User: What is this antibody Fv meant to bind, and how does the starting design sit on it?
Target, a winged helix-turn-helix transcriptional regulator from Bacillota: MGDLEKKLITDEFNENERKILAYLYSNGRITVKKASEIIEMSDATARKLLRALVDKEVLCWHGNSKRDPRQYYTLISE
Starting design: VH: QVQLKESGPGILQPSQTLSLTCSFSGFSLSPILLLISWIRQPSGKGLEWLAHIIFEVGKDYNPSLKSRLKISKDTSNNQVFLKITSVDTADTATYYCVQTNFDYWGQGTSVTVSS VL: DIVLTQSPGSLAVSLGQRATISCRASESLSNIVDSYLHWYQQKPGQPPKLLIYRASNRASGIPDRFSGSGSRTDFTLTINPVEADDVATYYCQQRWDEPRTFGAGTKLEIK

In silico complex, binder last:
């Protein structure tokens, strides 16, 4: 089991953060729409949560601009 | 030791619902990380992903089949279920359940939809 | 859906020679650090077996003669040298986006 699995077990992340990270453990990327579906909240709430995970240096954002409809997030693989 | 075993009806008639069970044991993963997938393979043909469930997180379905698929779990009995409604002969295949985190595959269960 | 195009559909290789199998994706499968393309071997009557994960990493117990390379849309599985036990069908799979999809397969035979 890797470092991500250990982090998912701890109190470091809340329930919605854990759901997003568990999804990314098995998938290459996540969009705001998919995150919204997983946590059952608005796109705005999901975007804020994803941005917080980028600020925690857990995720990496990919896109051309904040309004890029094709933007997505990945795990930082280091 | 990790084990997965599929079970199903063997033979169905068109329009019936296919019910598949995956029974598993030997995993020491947290339930939130346990990912079980269903993949099928028609005889002599390629592999098709149907659905997966990440325990306590969520489910995803192949969009081309989504209206006919339902995946569910019974955590206390270590089982995952897949239902496929309104089957036809195109659903004839070997069905595998897969623990995707470590790539453990069941032996597969053969399903034939006879016309 | 991400389409994976494998080539060739089949090939025959002499024992001891090199076999090269291609998988091309309809869109990039890579971020900065990883490519979400996997290779499987399947022998008749058996479930698939993972050979290579994330483009170039050998799965546990897989011998050095299996190697993977490539990034973005173009990926290659190399078997060198080919042995009799390698007669099988080889599939690529992407885990970049949903639905998860497989290539149509490449059958390897011994000449």
């Amino acid at each position: 089991m890797g470092d991500l699995e250990k982090k998912l077990i701890t109190d470091e992340f809340n329930e919605n953060e854990r759901k997003i990270l568990a999804y990314l453990y098995s998938n290459g990327r996540i969009t705001v729409k998919k995150a919204s579906e997983i946590i059952e909240m608005s796109d705005a709430t999901a975007r804020k949560l994803l941005r917080a995970l980028v600020d925690k240096e857990v995720l990496c954002w990919h896109g051309n601009s904040k309004r890029d409809p094709r933007q997505y997030y990945t795990l930082i693989s280091e | 030791q990790v084990q997965l075993k599929e079970s199903g009806p063997g033979i169905l008639q068109p329009s019936q619902t296919l019910s598949l069970t995956c029974s598993f044991s030997g995993f020491s993963l947290s339930p939130i990380l346990l990912l079980i997938s269903w993949i099928r393979q028609p005889s002599g043909k390629g592999l098709e992903w149907l659905a997966h469930i990440i325990f306590e997180v969520g489910k995803d379905y192949n969009p081309s089949l989504k209206s006919r698929l339902k995946i569910s779990k019974d955590t206390s009995n270590n089982q995952v279920f897949l239902k496929i409604t309104s089957v036809d002969t195109a659903d004839t295949a070997t069905y595998y359940c897969v623990q995707t985190n470590f790539d453990y595959w069941g032996q597969g269960t053969s399903v034939t939809v006879s016309s | 859906d991400i389409v994976l195009t494998q080539s060739p559909g089949s090939l025959a290789v002499s024992l001891g020679q090199r076999a090269t199998i291609s998988c091309r994706a309809s869109e990039s499968l890579s971020n900065i650090v990883d490519s979400y393309l996997h290779w499987y071997q399947q022998k008749p009557g058996q479930p698939p077996k993972l050979l290579i994960y994330r483009a170039s990493n050998r799965a546990s117990g897989i011998p050095d003669r299996f190697s993977g390379s490539g990034s973005r849309t173009d990926f290659t599985l190399t078997i060198n040298p080919v042995e009799a036990d390698d007669v099988a069908t080889y599939y690529c799979q992407q885990r970049w986006d949903e639905p998860r999809t497989f290539g149509a397969g490449t059958k390897l035979e011994i000449k």

Model: The starting design has no reliably placed binding mode. All structures and binding changes here are computed predictions, not measurements. H: and L: mark the antibody's heavy and light chains, each numbered sequentially, and unprefixed residues belong to the target. The parent is the best design so far.

User: What does L:R95N do?

Model: It is predicted to be beneficial, and the mutant becomes the parent. The Fv now settles into a defined pose, with L:Asn95 in CDR-L3 hydrogen bonding to the backbone of Ser26 and pairing backbone to backbone with Gly28. A short amide probably fits this junction of helix and loop better than a long, charged arginine.

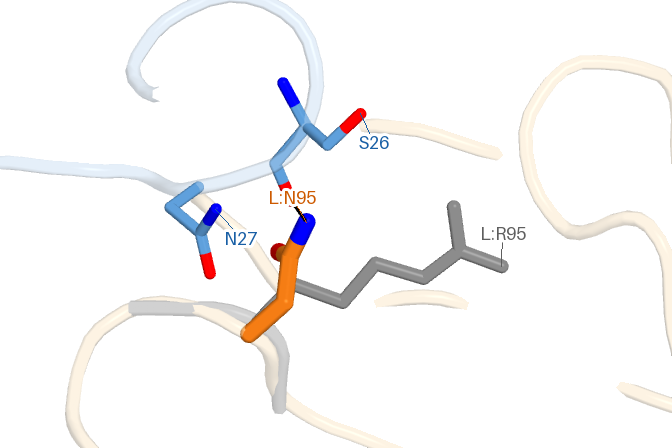
L:R95N near Ser26 and Asn27, with the old side chain gray, the new one orange and target residues blue. In every panel, a dashed line is a polar contact in that particular model; the discussion ignores those that don't recur across predictions.

User: And L:Y36L, in CDR-L1?

Model: Computed binding goes down. L:Tyr36 rests against Gly28, whereas the leucine mutant has no dependable pose. Glycine leaves its backbone exposed, and a branched leucine may cover that surface poorly.

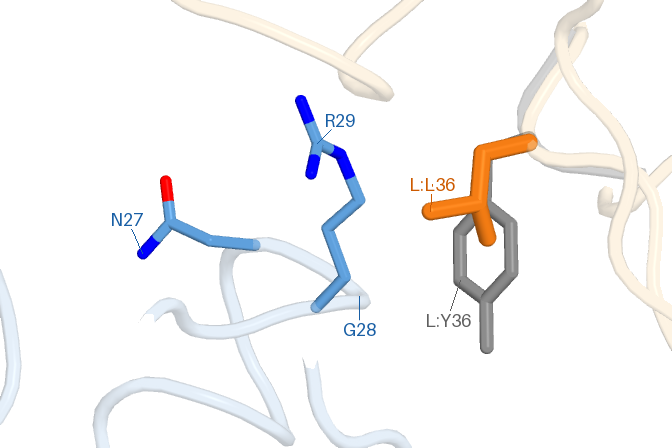
L:Y36L beside Asn27, Gly28 and Arg29.

User: What about H:I54V with H:E56L?

Model: The pair is predicted to be deleterious. In the parent's CDR-H2, H:Ile54 grazes Tyr23 and Asn27, and H:Glu56 just reaches Lys19. The mutant's placement is uncertain. Either the shorter side chain or the loss of an acid near lysine could be responsible.

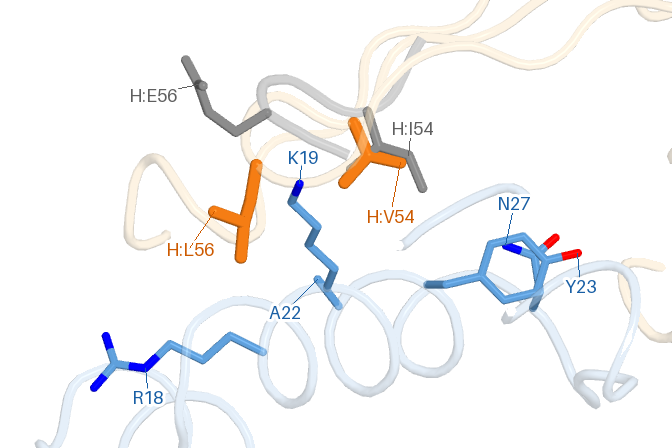
H:I54V and H:E56L with Arg18, Lys19, Ala22, Tyr23 and Asn27.

User: How do L:Y36F and L:D97E fare together?

Model: They are predicted to be neutral, so the parent stays. L:Phe36 covers Gly28 as tyrosine does, suggesting the hydroxyl is dispensable. In CDR-L3, L:Glu97 keeps the aspartate's salt bridge to Arg29 and also packs against it, while L:Trp96 gains contact with Thr74.

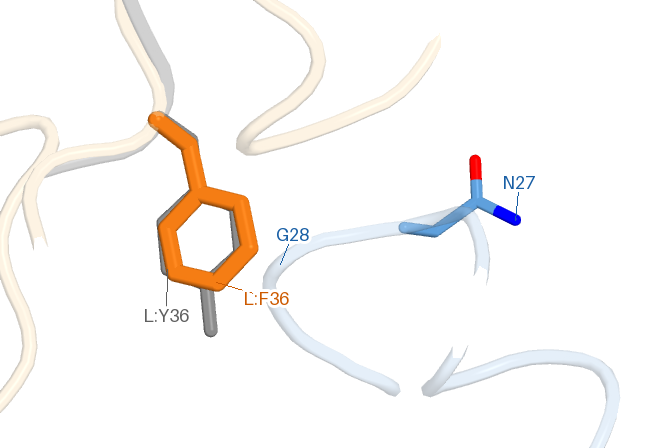
L:Y36F next to Asn27 and Gly28.

User: What happens with H:I32A?

Model: It is predicted to be tolerated, with no real gain. H:Ile32 in CDR-H1 lies against Arg18, Lys19 and Ala22 on a target helix, while alanine only brushes Ala22. That extra packing apparently adds little, and the parent is unchanged.

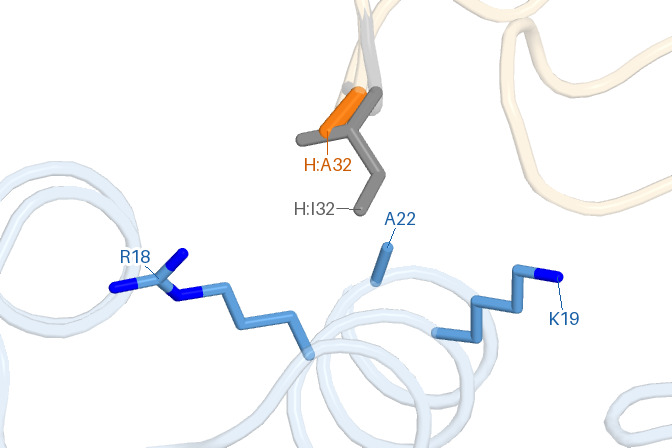
H:I32A facing Arg18, Lys19 and Ala22.

User: And H:E56R?

Model: The predicted effect is strongly negative. The glutamate's light contact with Lys19 gives way to a complex with no settled pose. Reversing the charge beside a basic patch plausibly causes repulsion, and both mutants that remove this acid do worse than the parent.

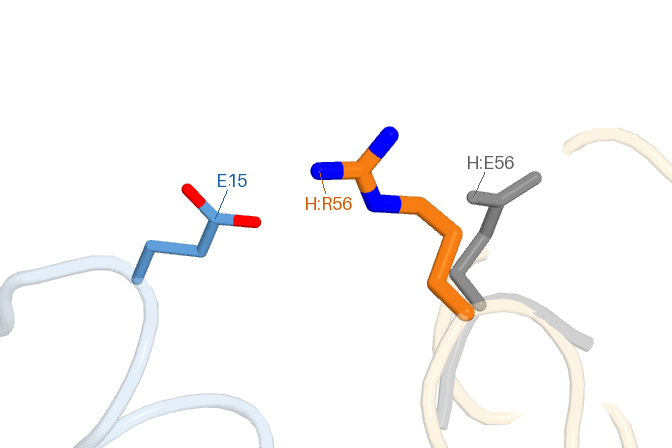
H:E56R near Glu15, with the mutant laid onto the parent's pose.

User: What does H:I32K do?

Model: This mutant is expected to be a weaker binder. The isoleucine's packing on Arg18, Lys19 and Ala22 is replaced by an uncertain pose. Since alanine is tolerated, the likely problem is a positive charge beside two basic residues, more than lost bulk.

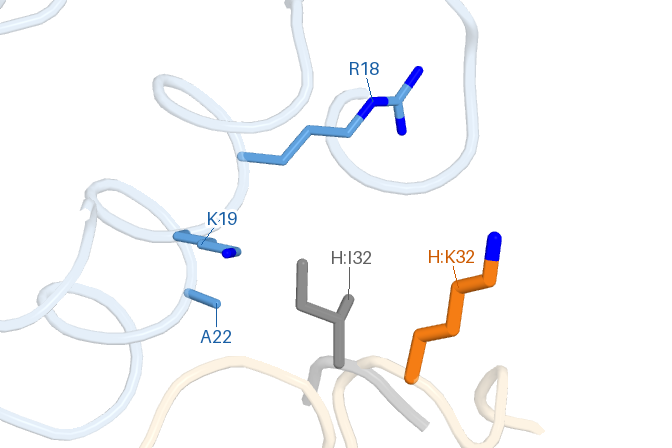
H:I32K against Arg18, Lys19 and Ala22.

User: How about H:F102L plus L:Y36M?

Model: Computed binding stays about level, and neither is kept. Position H:102 in CDR-H3 makes no consistent target contact with either side chain here. L:Met36 takes over the tyrosine's packing on Gly28, so a ring seems unnecessary. Flexible methionine may adapt where leucine cannot.

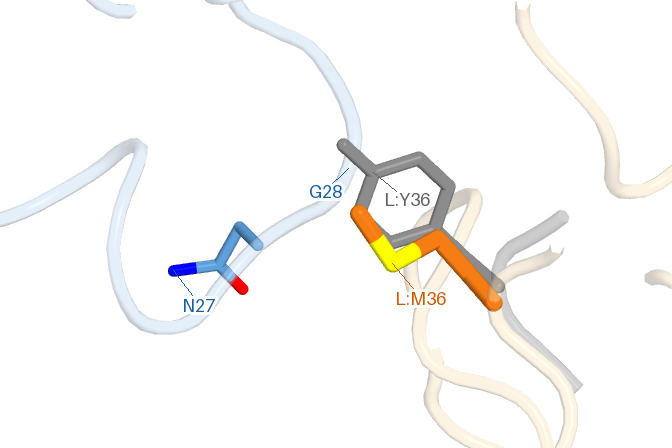
L:Y36M alongside Asn27 and Gly28.

User: And H:V57S with L:W96F?

Model: The combination is predicted to be damaging. H:Val57 in CDR-H2 normally nestles against Lys19 and Ile38, and L:Trp96 spans Gly28, Arg29 and Tyr72. The mutant cannot be placed reliably. Both mutations reduce nonpolar surface, but their shares of the loss cannot be separated.

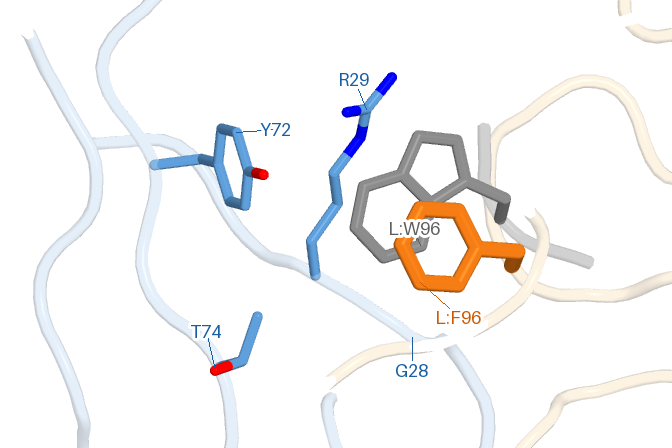
L:W96F with Gly28, Arg29, Tyr72 and Thr74.

User: What is the effect of L:R100N?

Model: It is predicted to be deleterious. L:Arg100 in CDR-L3 hydrogen bonds to the backbone of Ser26, while asparagine only skims Asn27, probably being too short to make that bond. A new contact between L:Trp96 and Thr74 does not make up for it.

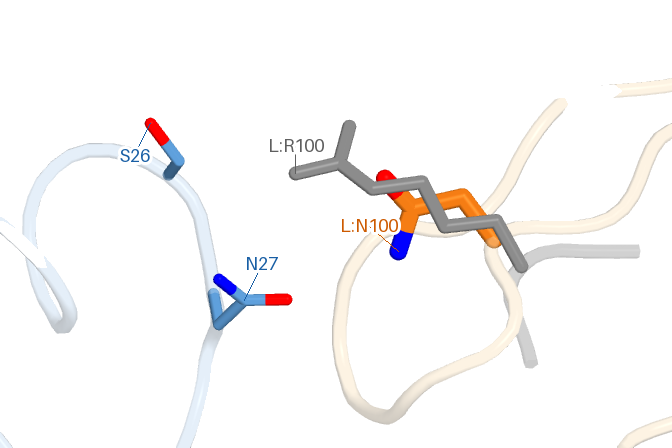
L:R100N near Ser26 and Asn27.

User: What about H:V57D?

Model: Computed binding falls sharply. Valine's packing against Lys19 and Ile38 is lost along with any clear pose. Although an acid might seem a good partner for lysine, this spot appears to favor a nonpolar group against Ile38 and the lysine's hydrocarbon stem. That also fits the serine-containing mutant.

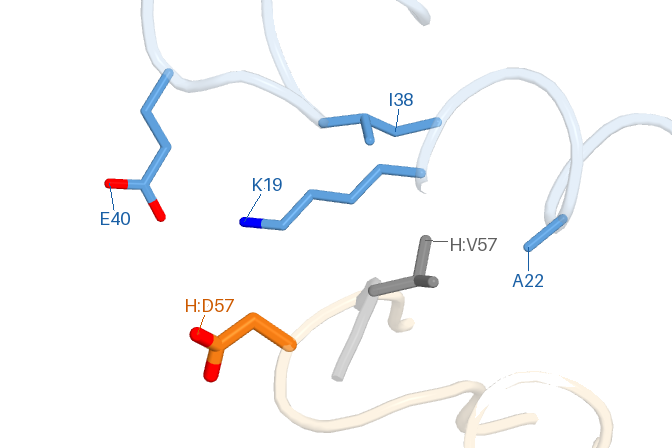
H:V57D among Lys19, Ala22, Ile38 and Glu40, with the mutant laid onto the parent's pose.

User: And H:D60M together with L:N31Y?

Model: The predicted effect is negative. In the parent, H:Asp60 in CDR-H2 forms a salt bridge with Lys34, and L:Asn31 in CDR-L1 touches Thr74 on a target strand. The mutant has no well-defined pose. Methionine cannot form the bridge and tyrosine may crowd the strand, so either could be at fault.

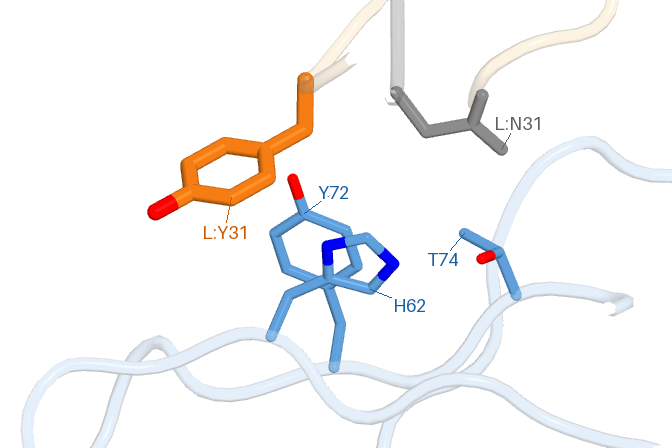
L:N31Y by His62, Tyr72 and Thr74.

User: What does L:W96R do?

Model: A weaker binder is expected. Tryptophan's broad contact with Gly28, Arg29 and Tyr72 gives way to an unresolved pose. Arginine removes the large ring and brings a like charge toward Arg29. Together with the phenylalanine-containing mutant, this suggests that the full indole suits the site.

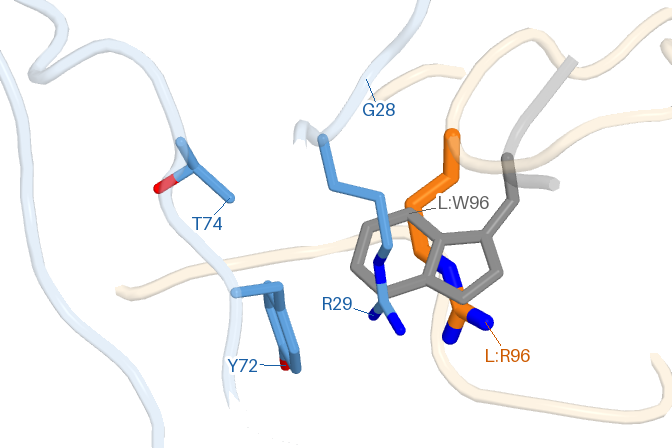
L:W96R with Gly28, Arg29, Tyr72 and Thr74.

User: How does H:G58S fare?

Model: It is predicted to be advantageous, and this mutant becomes the parent. Glycine at this CDR-H2 position has no lasting target contact, whereas serine lightly touches Tyr23 and Ile38. L:Trp96 also reaches Thr74, though it does so in unimproved mutants too. Serine may fill a small gap or steady the loop.

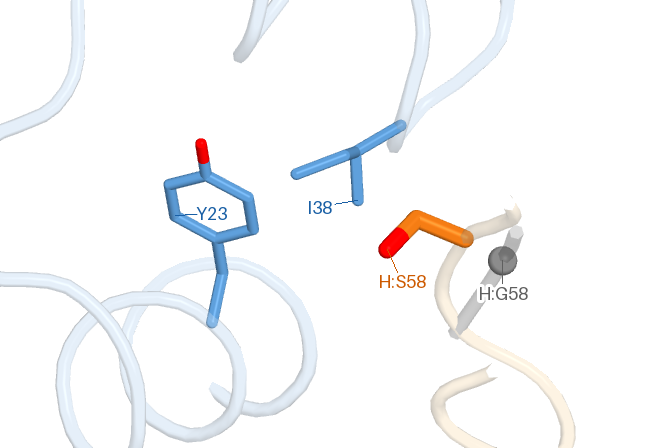
H:G58S near Tyr23 and Ile38.

User: And H:N101L, in CDR-H3?

Model: Computed binding goes down. H:Asn101 contacts Met1, while leucine lies against Ala22 and Tyr25 in a shifted pose. H:Leu35 picks up Ala22, H:Phe55 reaches Lys19 and H:Val57 meets Glu40. However, H:Ile32 loses Ala22, and H:Leu33 leaves Glu5 and Leu8. The new packing seems a poor trade for the original seating of CDR-H1.

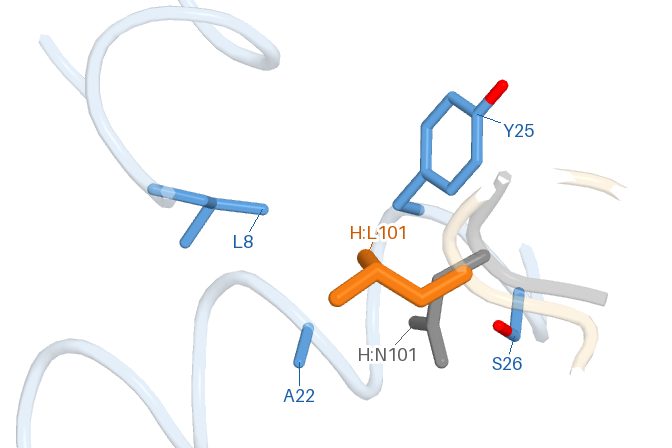
H:N101L with Leu8, Ala22, Tyr25 and Ser26, the parent laid onto the mutant's pose.

User: What about L:D97G?

Model: It is predicted to be neutral and is not carried forward. Aspartate packs against Arg29 and forms a salt bridge with it, while glycine hardly reaches it. H:Phe102 also loses a contact it makes with Met1 in this parent, and L:Trp96 loses a backbone bond to Gly28. H:Asn101 gains a hydrogen bond to Ser26, which may compensate. As glutamate and glycine both appear tolerated, the bridge looks optional.

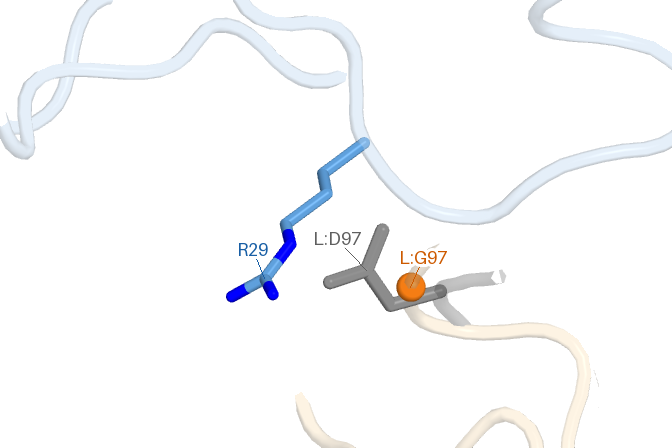
L:D97G beside Arg29.

User: What do L:I32G and L:P99V do together?

Model: Computed binding goes up substantially, making this mutant the parent. Neither L:32 in CDR-L1 nor L:99 in CDR-L3 holds a target contact before or after. Elsewhere, H:Val57 gains packing on Tyr23, H:Asn101 hydrogen bonds to Ser26 and L:Glu98 meets Lys34, while L:Asp97 loses its packing on Arg29. Adding glycine and removing proline may let the loops settle better, but the effect seems indirect and neither mutation can be credited alone.

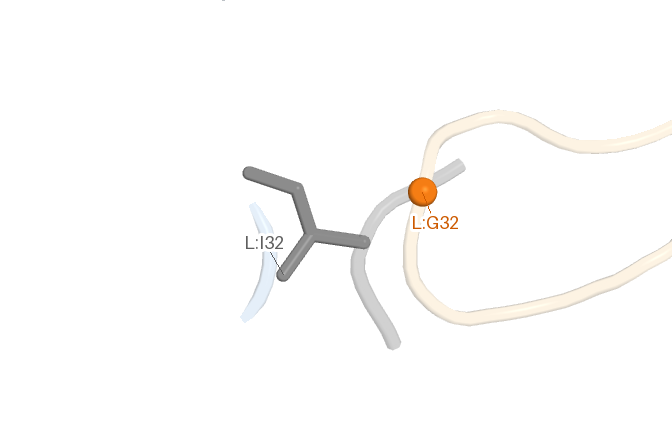
L:I32G, with no target residue close enough to be drawn.

User: And the reversion L:N95R?

Model: It is predicted to be highly damaging. Arginine keeps the backbone pairing with Gly28 but loses asparagine's hydrogen bond to the Ser26 backbone, and the pose moves. H:Phe55 now meets Lys19 and Ile38, and H:Val57 meets Glu40, but H:Ile32 leaves Arg18, and H:Leu33 leaves Glu5 and Tyr25. The asparagine side chain thus appears to help position the whole Fv.

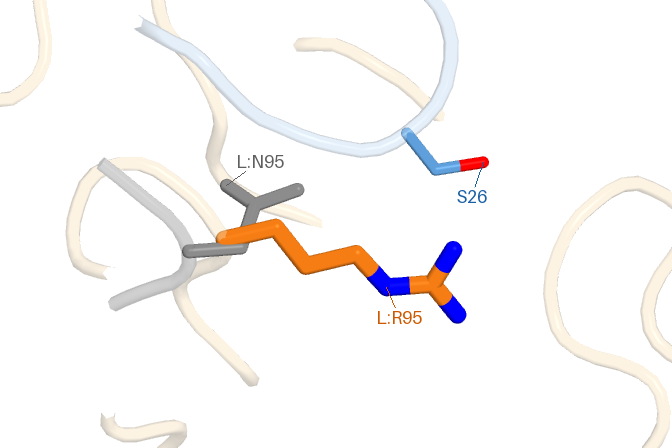
L:N95R next to Ser26.

User: Which design is best overall?

Model: The one carrying L:R95N, H:G58S, L:I32G and L:P99V. It has a well-defined modelled interface and is expected to be a much stronger binder than the starting design.
Its sequence is: VH: QVQLKESGPGILQPSQTLSLTCSFSGFSLSPILLLISWIRQPSGKGLEWLAHIIFEVSKDYNPSLKSRLKISKDTSNNQVFLKITSVDTADTATYYCVQTNFDYWGQGTSVTVSS VL: DIVLTQSPGSLAVSLGQRATISCRASESLSNGVDSYLHWYQQKPGQPPKLLIYRASNRASGIPDRFSGSGSRTDFTLTINPVEADDVATYYCQQNWDEVRTFGAGTKLEIK

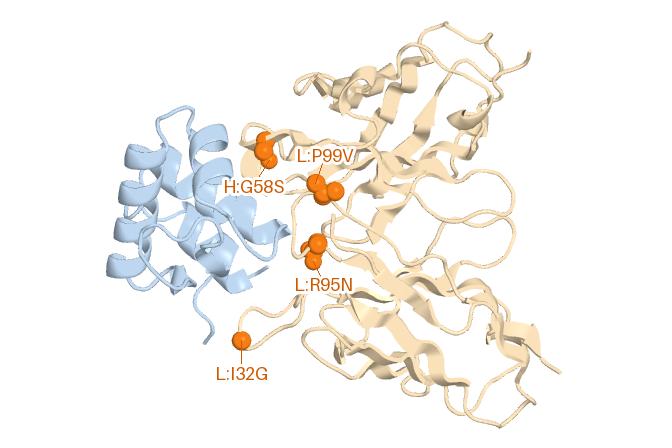
The final complex, with the target pale blue, the binder pale orange and side chains that differ from the start as orange spheres.

User: So what does this target want from a binder?

Model: The predictions favor a CDR-L3 that grips the stretch from Ser26 to Arg29. That means a short amide at L:95 and a long hydrogen bond donor at L:100, both bonding to the Ser26 backbone. It also means tryptophan at L:96, which pairs with the loop's backbone and covers Gly28, Arg29, Tyr72 and Thr74. Gly28 accepts tyrosine at L:36, and apparently phenylalanine or methionine.

On the helices, they favor nonpolar side chains: H:Leu33 against Glu5, Leu8, Ala22 and Tyr25, H:Ile54 against Tyr23, and H:Val57 against Lys19, Tyr23 and Ile38. Polar H:Asn101 bonds to Ser26. Acids suit H:56 near Lys19 and probably H:60 at Lys34, while the one at L:97 seems dispensable. Loop residues with little or no contact also count, with serine favored at H:58, and glycine at L:32 paired with valine at L:99.

The predictions argue against positive charge at H:32, H:56, L:95 or L:96, aspartate at H:57, asparagine at L:100, and leucine at L:36 or H:101.